Client: The target is bacterial ribonuclease VapC: MILLDTCALVFDALAPERLSAEALRAIEEGEENGSLACCDISLWEIAMLVAKGRLDPGTDALSFLKLVLASRVIRPLPITPEIAEISANDALFAHHDPADRIIAATALHHGGPLVTCDQALQTVKGLKIIW

The starting antibody Fv, with heavy (HC) and light (LC) chains each numbered sequentially, is: VH: QVQLQQSGPRLVRPSQTLSLTCAISGDSVTNPRSVWSWIRQSPSRGLEWLGRTMYFLQWINDYAVSVKSRITVNPDTSRNQFTLQLNSVTPEDTALYYCARRRASVILRGFDYWGQGTLVTVSS VL: QSALTQPASVSGSPGQSITISCTGTSSNIGNNNAVTWYQQHPDKAPKVLLYYVSKRASGVSSRFSGSKSGNTASLTISGLQAEDQADYHCSSYLGNGSVVFGGGTKLTVL

Predicted structure:
């Protein structure tokens, strides 16, 4: 399983030139293998960015989110009690953004790599980063 | 680079359909990062966004509430163009009509390419 | 009636600073909406001047600046020059993908 964070989802859909070669290859391989996933909180983050005018997908947030998930057959994963507990561990996470904690905790829990451009996550123990 | 070339009649009678075409060069009407729009300009209302079409896995259309019941924007992939149809026109629809491109993007940048404009007069 | 309110006209002398306002509501300006300003010379299509409230388009002079406070966005032109004589339009992007425009402001350079 390959987990995409919010920025990877947005770049793949709207600015694929901002993906690294390694990130793009991982996305393409994951699509072929049916192994692409995201955390369901990334759907909320994208909806908030659209509503706040910080992201322009050309359409409304609902249409965009449905089509992003369909475009690569991406499975949104739920926040579980185990993932919630991992996300609260201050020893693992250097910053206090709840969404980044939950996304990274989802990747740790499932043991899969996280595609992200966030360099701060490189220091998270046990987290495999692709970029 | 990207060029938008408009065509269509300049005089339309009341109750008829206004029909304009925007031909695209340097980009594709199916480019998923391009949003193809119609905008009109009149002295009384200034610039008025009318609607758009875009392709992202499927065609997605949206129209301004003020014209939603009368407007259609249609892409034509074979000719790399898109059209405006505005039904049941009245003299209030007299305006300078533009087609324009907006990027679907991570940074809101506005309409970066515009057609040359077509002044359409609605009168008997 | 335009969704955003701009003054119909503004004038200034060369070298002066002028400000053009664009006033809306909490839903179309005040809710972190991105605002774009266009400059339009006679018989020309509009061109992006500022985007995302205050960012200048490529090649736009630093004499043009933008800001937003509450439900009002502002375009300020410092060091007014003859070629600044044009129409100026604001627009706002709504969270549903729709775009609204102001009524436009004619700037006359005396």
């Amino acid at each position: 399983m390959i987990l995409l964070d919010t920025c990877a989802l947005v770049f793949d859909a709207l600015a694929p030139e901002r993906l690294s070669a390694e990130a793009l290859r991982a996305i393409e391989e994951g699509e072929e293998n049916g192994s692409l996933a995201c955390c369901d909180i990334s759907l909320w983050e994208i909806a908030m960015l659209v509503a706040k005018g910080r992201l322009d997908p050309g359409t409304d947030a609902l249409s965009f989110l449905k089509l992003v998930l369909a475009s690569r057959v991406i499975r949104p994963l739920p926040i579980t009690p185990e993932i919630a507990e991992i996300s609260a561990n201050d020893a693992l996470f250097a910053h206090h953004d709840p969404a980044d904690r939950i996304i990274a905790a989802t990747a740790l829990h499932h043991g899969g790599p996280l595609v992200t451009c966030d360099q701060a996550l490189q220091t998270v123990k046990g987290l495999k980063i692709i970029w | 680079q990207v060029q938008l070339q408009q065509s269509g009649p300049r005089l339309v009678r009341p109750s008829q359909t206004l029909s304009l075409t925007c031909a695209i060069s340097g980009d594709s009407v199916t480019n998923p990062r391009s949003v193809w729009s119609w905008i009109r300009q009149s002295p009384s209302r200034g610039l008025e966004w009318l609607g758009r079409t875009m392709y992202f896995l499927q065609w997605i259309n949206d129209y301004a509430v003020s014209v939603k019941s009368r407007i259609t924007v249609n892409p034509d992939t074979s000719r790399n163009q898109f059209t405006l149809q505005l039904n049941s026109v009245t003299p209030e629809d007299t305006a300078l009509y533009y087609c324009a491109r907006r990027r679907a993007s991570v940074i809101l940048r506005g309409f970066d390419y515009w057609g040359q404009g077509t002044l359409v007069t609605v009168s008997s | 009636q335009s969704a955003l309110t701009q003054p119909a006209s503004v004038s200034g002398s060369p070298g002066q600073s002028i400000t053009i306002s664009c006033t809306g509501t909490s839903s179309n300006i005040g809710n972190n909406n991105a605002v774009t300003w266009y400059q339009q010379h006679p018989d020309k299509a509009p061109k992006v001047l500022l985007y995302y409230v205050s960012k200048r388009a490529s090649g736009v002079s630093s004499r043009f600046s933008g800001s937003k406070s509450g439900n009002t966005a502002s375009l300020t032109i410092s060091g007014l020059q003859a070629e600044d004589q044009a129409d100026y339009h604001c627009s706002s992007y709504l969270g549903n993908g729709s775009v609204v425009f102001g009524g436009g402001t004619k700037l006359t350079v005396l």

Consultant: All the structures and outcomes here are predictions, with no measurements behind them.

Client: Can I order asparagine in place of LC Gly97, which grazes target Thr59, without worrying about losing binding?

Consultant: No, predicted binding drops. Asparagine rests on target Thr59 and hydrogen-bonds to the backbone there and at Gly58, while HC Arg33 gains a hydrogen bond to target Leu14. These added contacts don't explain the loss.

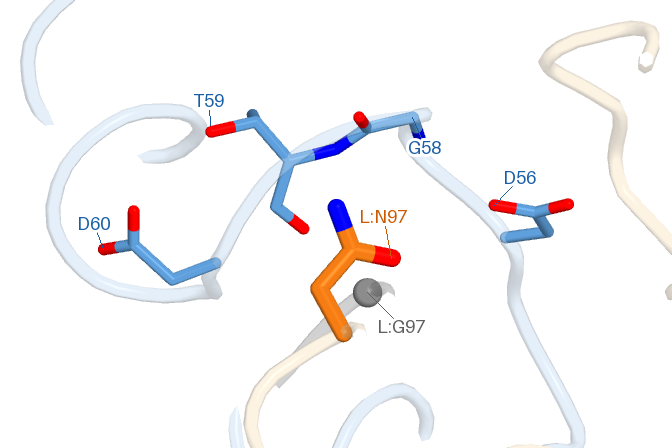
Asparagine in place of LC Gly97, with the old side chain gray, the new one orange, and target Asp56, Gly58, Thr59 and Asp60 blue. The close-ups each come from a single predicted structure, whose polar contacts are dashed; the text follows the consensus of the predictions, so the two can differ.

Client: LC Asn32 only brushes target Lys52. In what direction, if any, would serine in its place move binding?

Consultant: Downward, in the prediction. The variant has no reliably modelled pose, so there are no contacts to explain why.

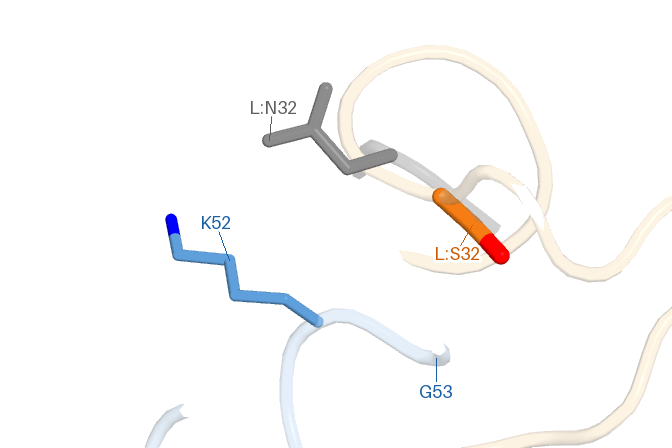
Serine in place of LC Asn32, near target Lys52 and Gly53.

Client: HC Arg102 forms a salt bridge with target Asp56. Does leucine in its place improve complementarity?

Consultant: No, computed binding is far worse, and the pose becomes uncertain. Leucine cannot pair with a carboxylate, so the lost charge partner is the likely cause.

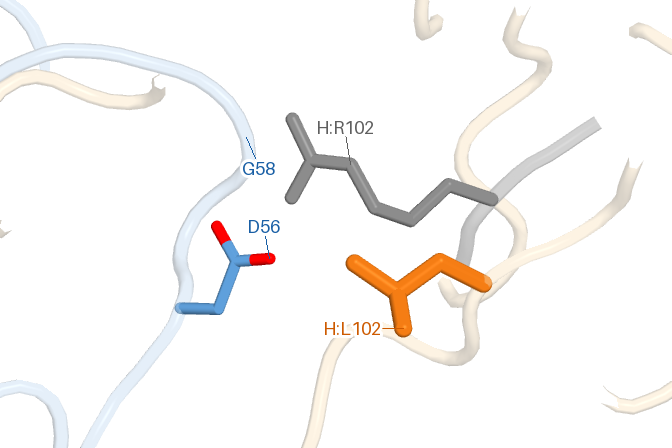
Leucine in place of HC Arg102, near target Asp56 and Gly58.

Client: HC Leu57 lies against target Leu67, Ala70 and Ser71. Can I safely order asparagine in its place?

Consultant: No, binding is expected to fall sharply, and no dependable pose emerges. Asparagine is about leucine's size but polar, which probably suits this largely nonpolar helical patch poorly.

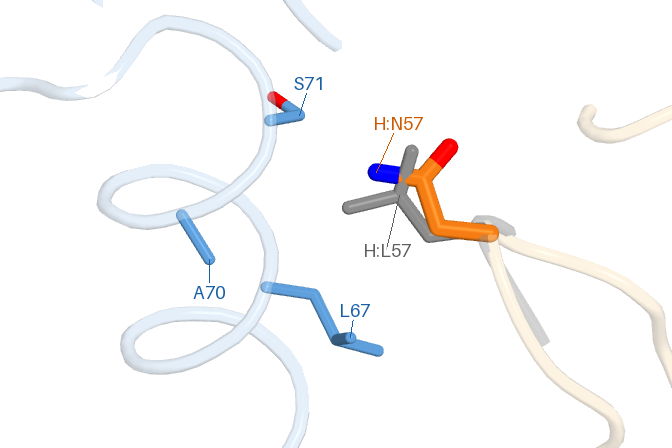
Asparagine in place of HC Leu57, near target Leu67, Ala70 and Ser71.

Client: Which way, if any, does binding move with proline in place of HC Leu108, which sits against target Gly53 and Asp56?

Consultant: Upward by a large predicted margin, making this the baseline. Proline keeps both contacts, though HC Val106 loses target Leu55 and LC Tyr52 stops packing against target Arg54. The contacts don't account for the gain; proline's ring may hold the CDR-H3 backbone in a shape that fits the target loop.

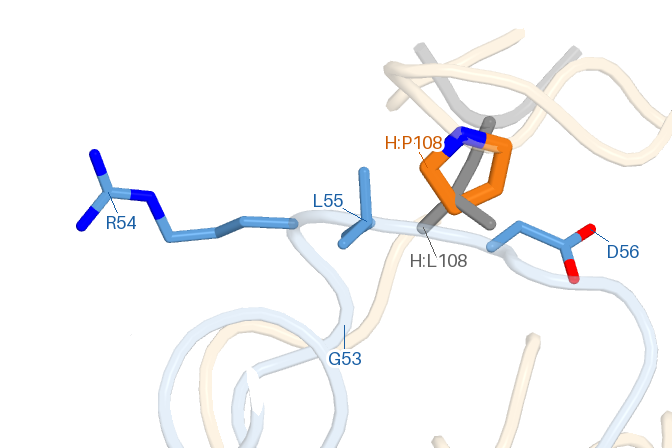
Proline in place of HC Leu108, beside target Gly53, Arg54, Leu55 and Asp56.

Client: HC Arg33 touches target Leu14 and Pro16 and forms a salt bridge with Glu17. Does tyrosine in its place improve the fit?

Consultant: No, modelled binding worsens. Tyrosine keeps the two nonpolar contacts but loses the bridge. HC Arg102 adds packing against target Asp56, and HC Pro108 trades target Gly53 for Arg54 and Leu55. That apparently doesn't compensate for losing arginine's charge or hydrogen-bonding reach.

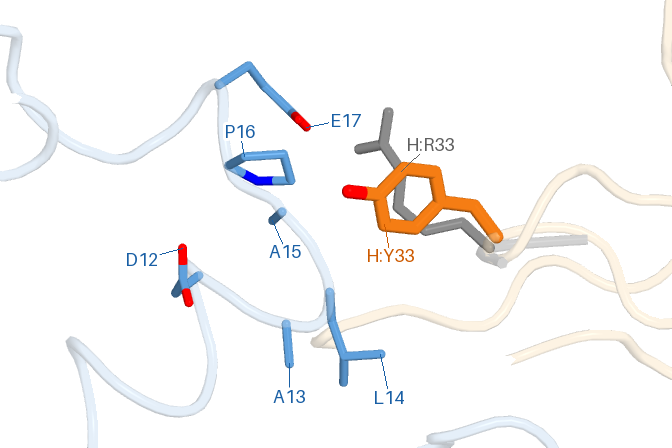
Tyrosine in place of HC Arg33, near target Leu14, Pro16 and Glu17.

Client: In this baseline, LC Gly97 skims target Gly58 and Thr59. Can I order alanine in its place without losing binding?

Consultant: Yes, predicted binding holds steady, though the baseline keeps glycine. Alanine meets target Thr59, and HC Val35 picks up target Gly58. Given the asparagine result, this spot seems to tolerate a methyl group better than a larger, polar one.

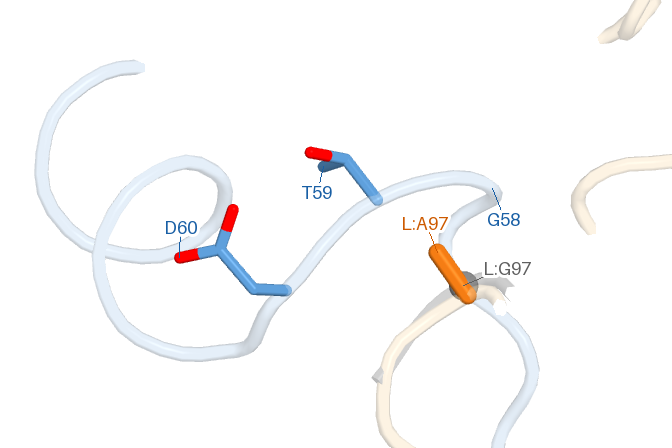
Alanine in place of LC Gly97, near target Gly58, Thr59 and Asp60.

Client: HC Phe56 nestles against target Phe64, Leu67, Val68 and Ser71. Where would methionine in its place take binding?

Consultant: Downward, as computed. Methionine reaches only target Phe64 and Leu67. A broad, rigid ring probably covers this helix face better than a slim, flexible chain.

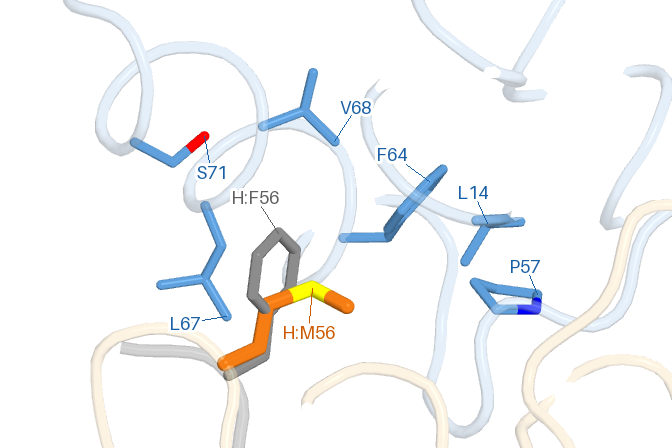
Methionine in place of HC Phe56, facing target Phe64, Leu67, Val68 and Ser71.

Client: LC Asn33 has no consistent contact with the target. Does aspartate in its place improve complementarity?

Consultant: Yes, predicted binding improves, and the swap joins the baseline. Aspartate lies against target Arg54, forms a salt bridge with it, and makes a backbone-to-backbone hydrogen bond with target Lys52. The new charge pair plausibly anchors CDR-L1. Elsewhere, HC Val35 and HC Arg102 gain contact with target Gly58, and HC Pro108 with target Arg54, while HC Ile60 loses target Thr59 and LC Tyr93 loses target Gly53.

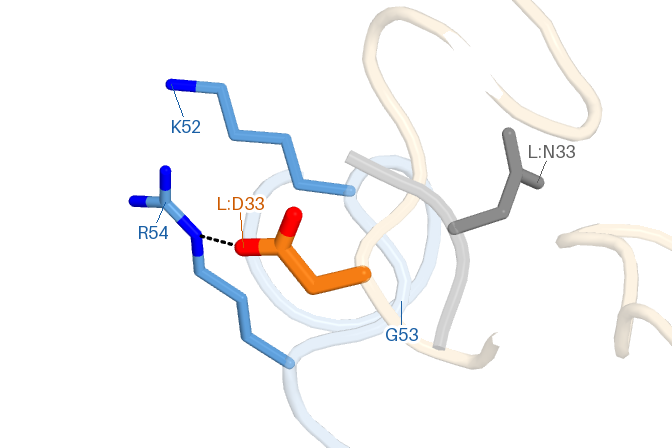
Aspartate in place of LC Asn33, beside target Lys52, Gly53 and Arg54.

Client: HC Val106 rests on target Phe11. Is isoleucine in its place safe to order?

Consultant: Yes, binding is expected to stay about level. Isoleucine also reaches target Leu55, but the extra carbon appears to add little, so valine stays.

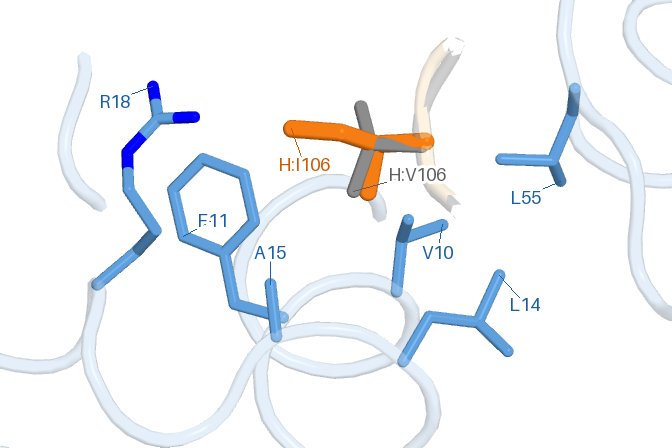
Isoleucine in place of HC Val106, near target Phe11 and Leu55.

Client: HC Arg103 hardly meets target Asp56. In what direction would serine in its place move binding?

Consultant: In neither; the prediction stays put, as does the baseline. Serine is just as peripheral. LC Gly95 gains a backbone hydrogen bond with target Ala61, while HC Arg33 loses its bridge to target Glu17. Unlike its neighbour HC Arg102, this arginine seems dispensable.

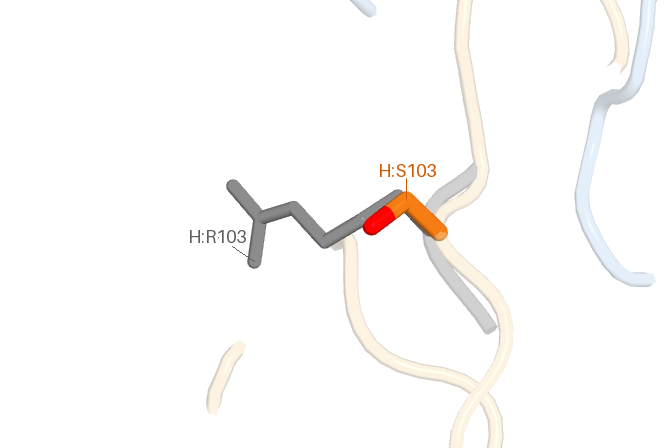
Serine in place of HC Arg103, with no target residue close enough to show.

Client: LC Asn32 now lightly touches target Ala51, Lys52 and Gly53. Does serine in its place improve the fit on this baseline?

Consultant: No, computed binding is essentially unchanged, and asparagine stays. Serine brushes target Lys52 and Gly53, and HC Ile60 regains target Thr59. The same swap hurts the starting design, so perhaps HC Pro108 or LC Asp33 now steadies the region enough to absorb it.

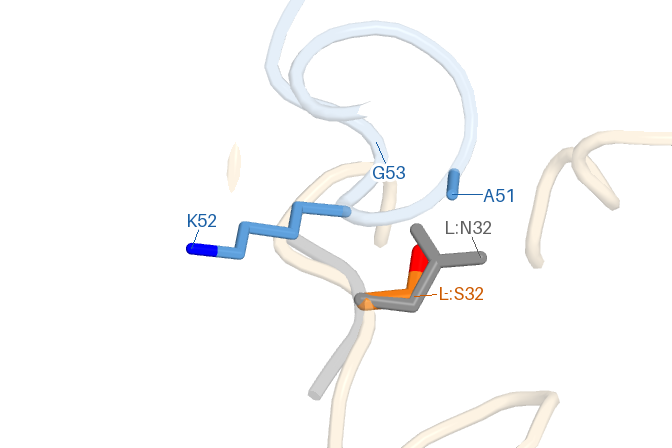
Serine in place of LC Asn32, near target Ala51, Lys52 and Gly53.

Client: This step puts leucine in place of both HC Ile60, which contacts target Leu67, and LC Tyr93, which contacts target Asp56. Can I order the pair without risking binding?

Consultant: Yes, binding is predicted to improve, and both enter the baseline. The leucines keep those contacts and HC Leu60 adds target Thr59, while HC Phe56 loses target Ser71. A closer fit of shapes may be responsible, but neither swap appears alone, so neither can take the credit.

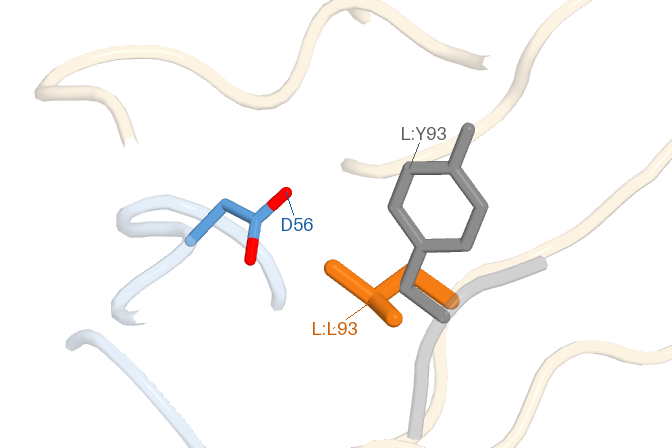
Leucine in place of LC Tyr93, beside target Asp56.

Client: HC Arg103 still only grazes target Asp56, and LC Val35 has no lasting target contact. Which way does binding go with valine in place of the former and isoleucine in place of the latter?

Consultant: Modelled binding stays about where it is, and neither is kept. HC Val103 also just grazes target Asp56, and LC Ile35 finds no regular partner, so both probably sit too far out to matter much.

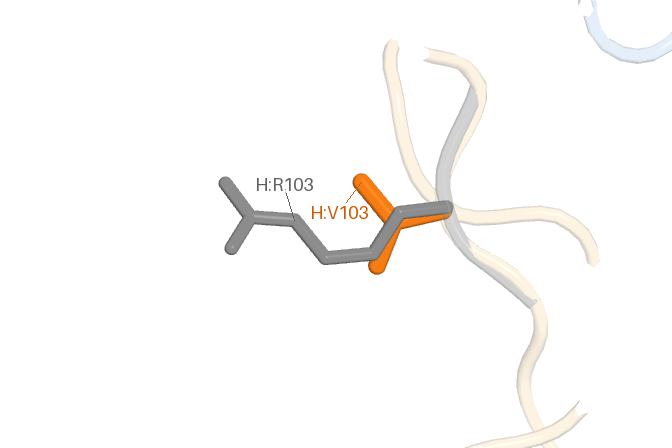
Valine in place of HC Arg103, with no target residue near enough to draw.

Client: Does methionine in place of HC Leu57 better complement target Leu67, Ala70 and Ser71, which the leucine touches?

Consultant: No, predicted binding is about the same, so leucine remains. Methionine keeps all three contacts. Set beside asparagine, this suggests that nonpolar character matters more here than exact shape.

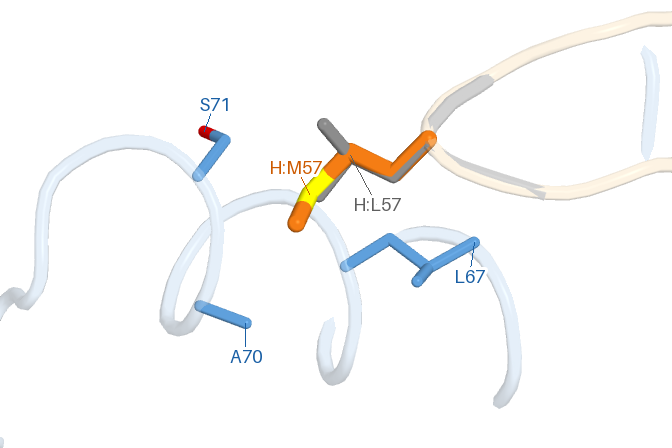
Methionine in place of HC Leu57, against target Leu67, Ala70 and Ser71.

Client: HC Arg52 hydrogen-bonds to the backbone of target Gly58 and to Thr59, which it also leans on. Can I order phenylalanine in its place without losing binding?

Consultant: Yes, binding is expected to hold, though arginine stays in the baseline. The ring rests on target Thr59 without either hydrogen bond, and HC Met54 loses its contact with that threonine. Those bonds may bring little net benefit over bonds to water, or the ring's packing may compensate.

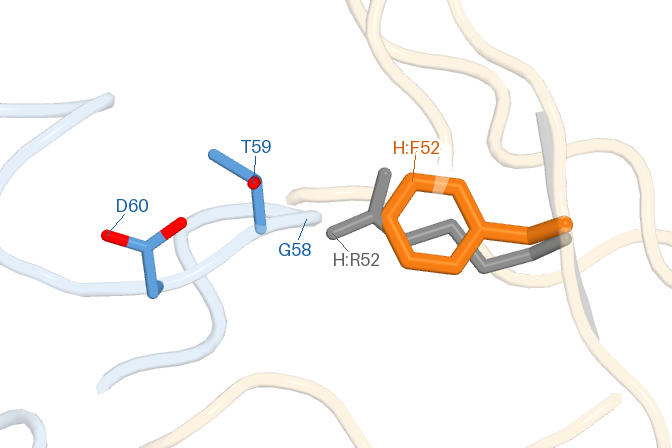
Phenylalanine in place of HC Arg52, near target Gly58, Thr59 and Asp60.

Client: LC Ala34 sits against target Gly53, and their backbones share a hydrogen bond. In what direction, if any, would glycine in its place move binding?

Consultant: No direction, by the prediction, and alanine is retained. Glycine loses the packing but keeps the hydrogen bond, which needs no side chain, so the methyl group seems to contribute little.

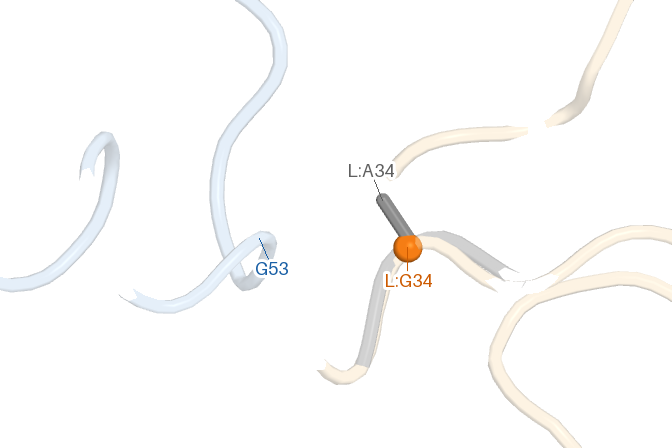
Glycine in place of LC Ala34, beside target Gly53.

Client: Which design ranks best overall?

Consultant: The one with proline in place of HC Leu108, aspartate in place of LC Asn33, and leucine in place of both HC Ile60 and LC Tyr93. Its predicted binding is far better than the starting design's, and its interface is modelled with confidence.

Its sequence is: VH: QVQLQQSGPRLVRPSQTLSLTCAISGDSVTNPRSVWSWIRQSPSRGLEWLGRTMYFLQWLNDYAVSVKSRITVNPDTSRNQFTLQLNSVTPEDTALYYCARRRASVIPRGFDYWGQGTLVTVSS VL: QSALTQPASVSGSPGQSITISCTGTSSNIGNNDAVTWYQQHPDKAPKVLLYYVSKRASGVSSRFSGSKSGNTASLTISGLQAEDQADYHCSSLLGNGSVVFGGGTKLTVL

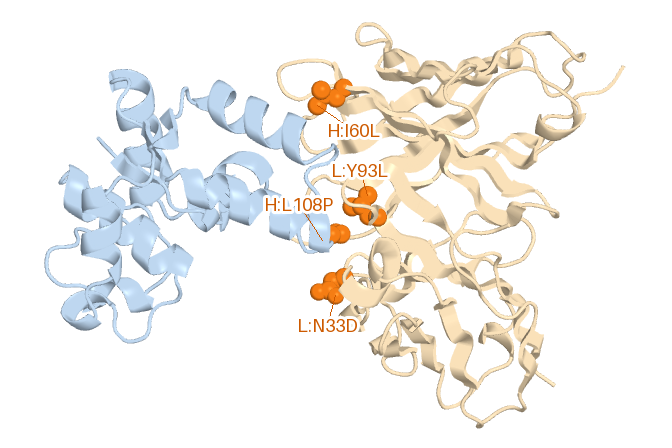
The whole final complex, with the target pale blue, the binder pale orange, and side chains that differ from the start as orange spheres.

Client: What does this target want from a binder?

Consultant: Along the target loop from Gly53 to Thr59, the predictions favor matched charges: arginine at HC 102 for target Asp56, and aspartate at LC 33 for target Arg54. They strongly favor proline at HC 108 against that loop, and prefer leucines at HC 60 and LC 93, judged only as a pair. HC Ser105 and LC Ala34 hold the loop through backbone hydrogen bonds.

On the target helix from Phe64 to Ser71, they favor nonpolar cover, with phenylalanine at HC 56 and leucine or methionine at HC 57. Near target Leu14 and Pro16, they prefer arginine to tyrosine at HC 33, although in the best design it hydrogen-bonds to the Leu14 backbone and lacks the bridge to target Glu17.

There is some latitude at HC 52, 103 and 106 and at LC 34, and an extra contact does not by itself mean better predicted binding. The swaps to avoid most are leucine at HC 102, which removes a paired charge, and asparagine at HC 57, which puts a polar group on a nonpolar patch. The predictions also disfavor methionine at HC 56, asparagine at LC 97 and, in the starting design, serine at LC 32.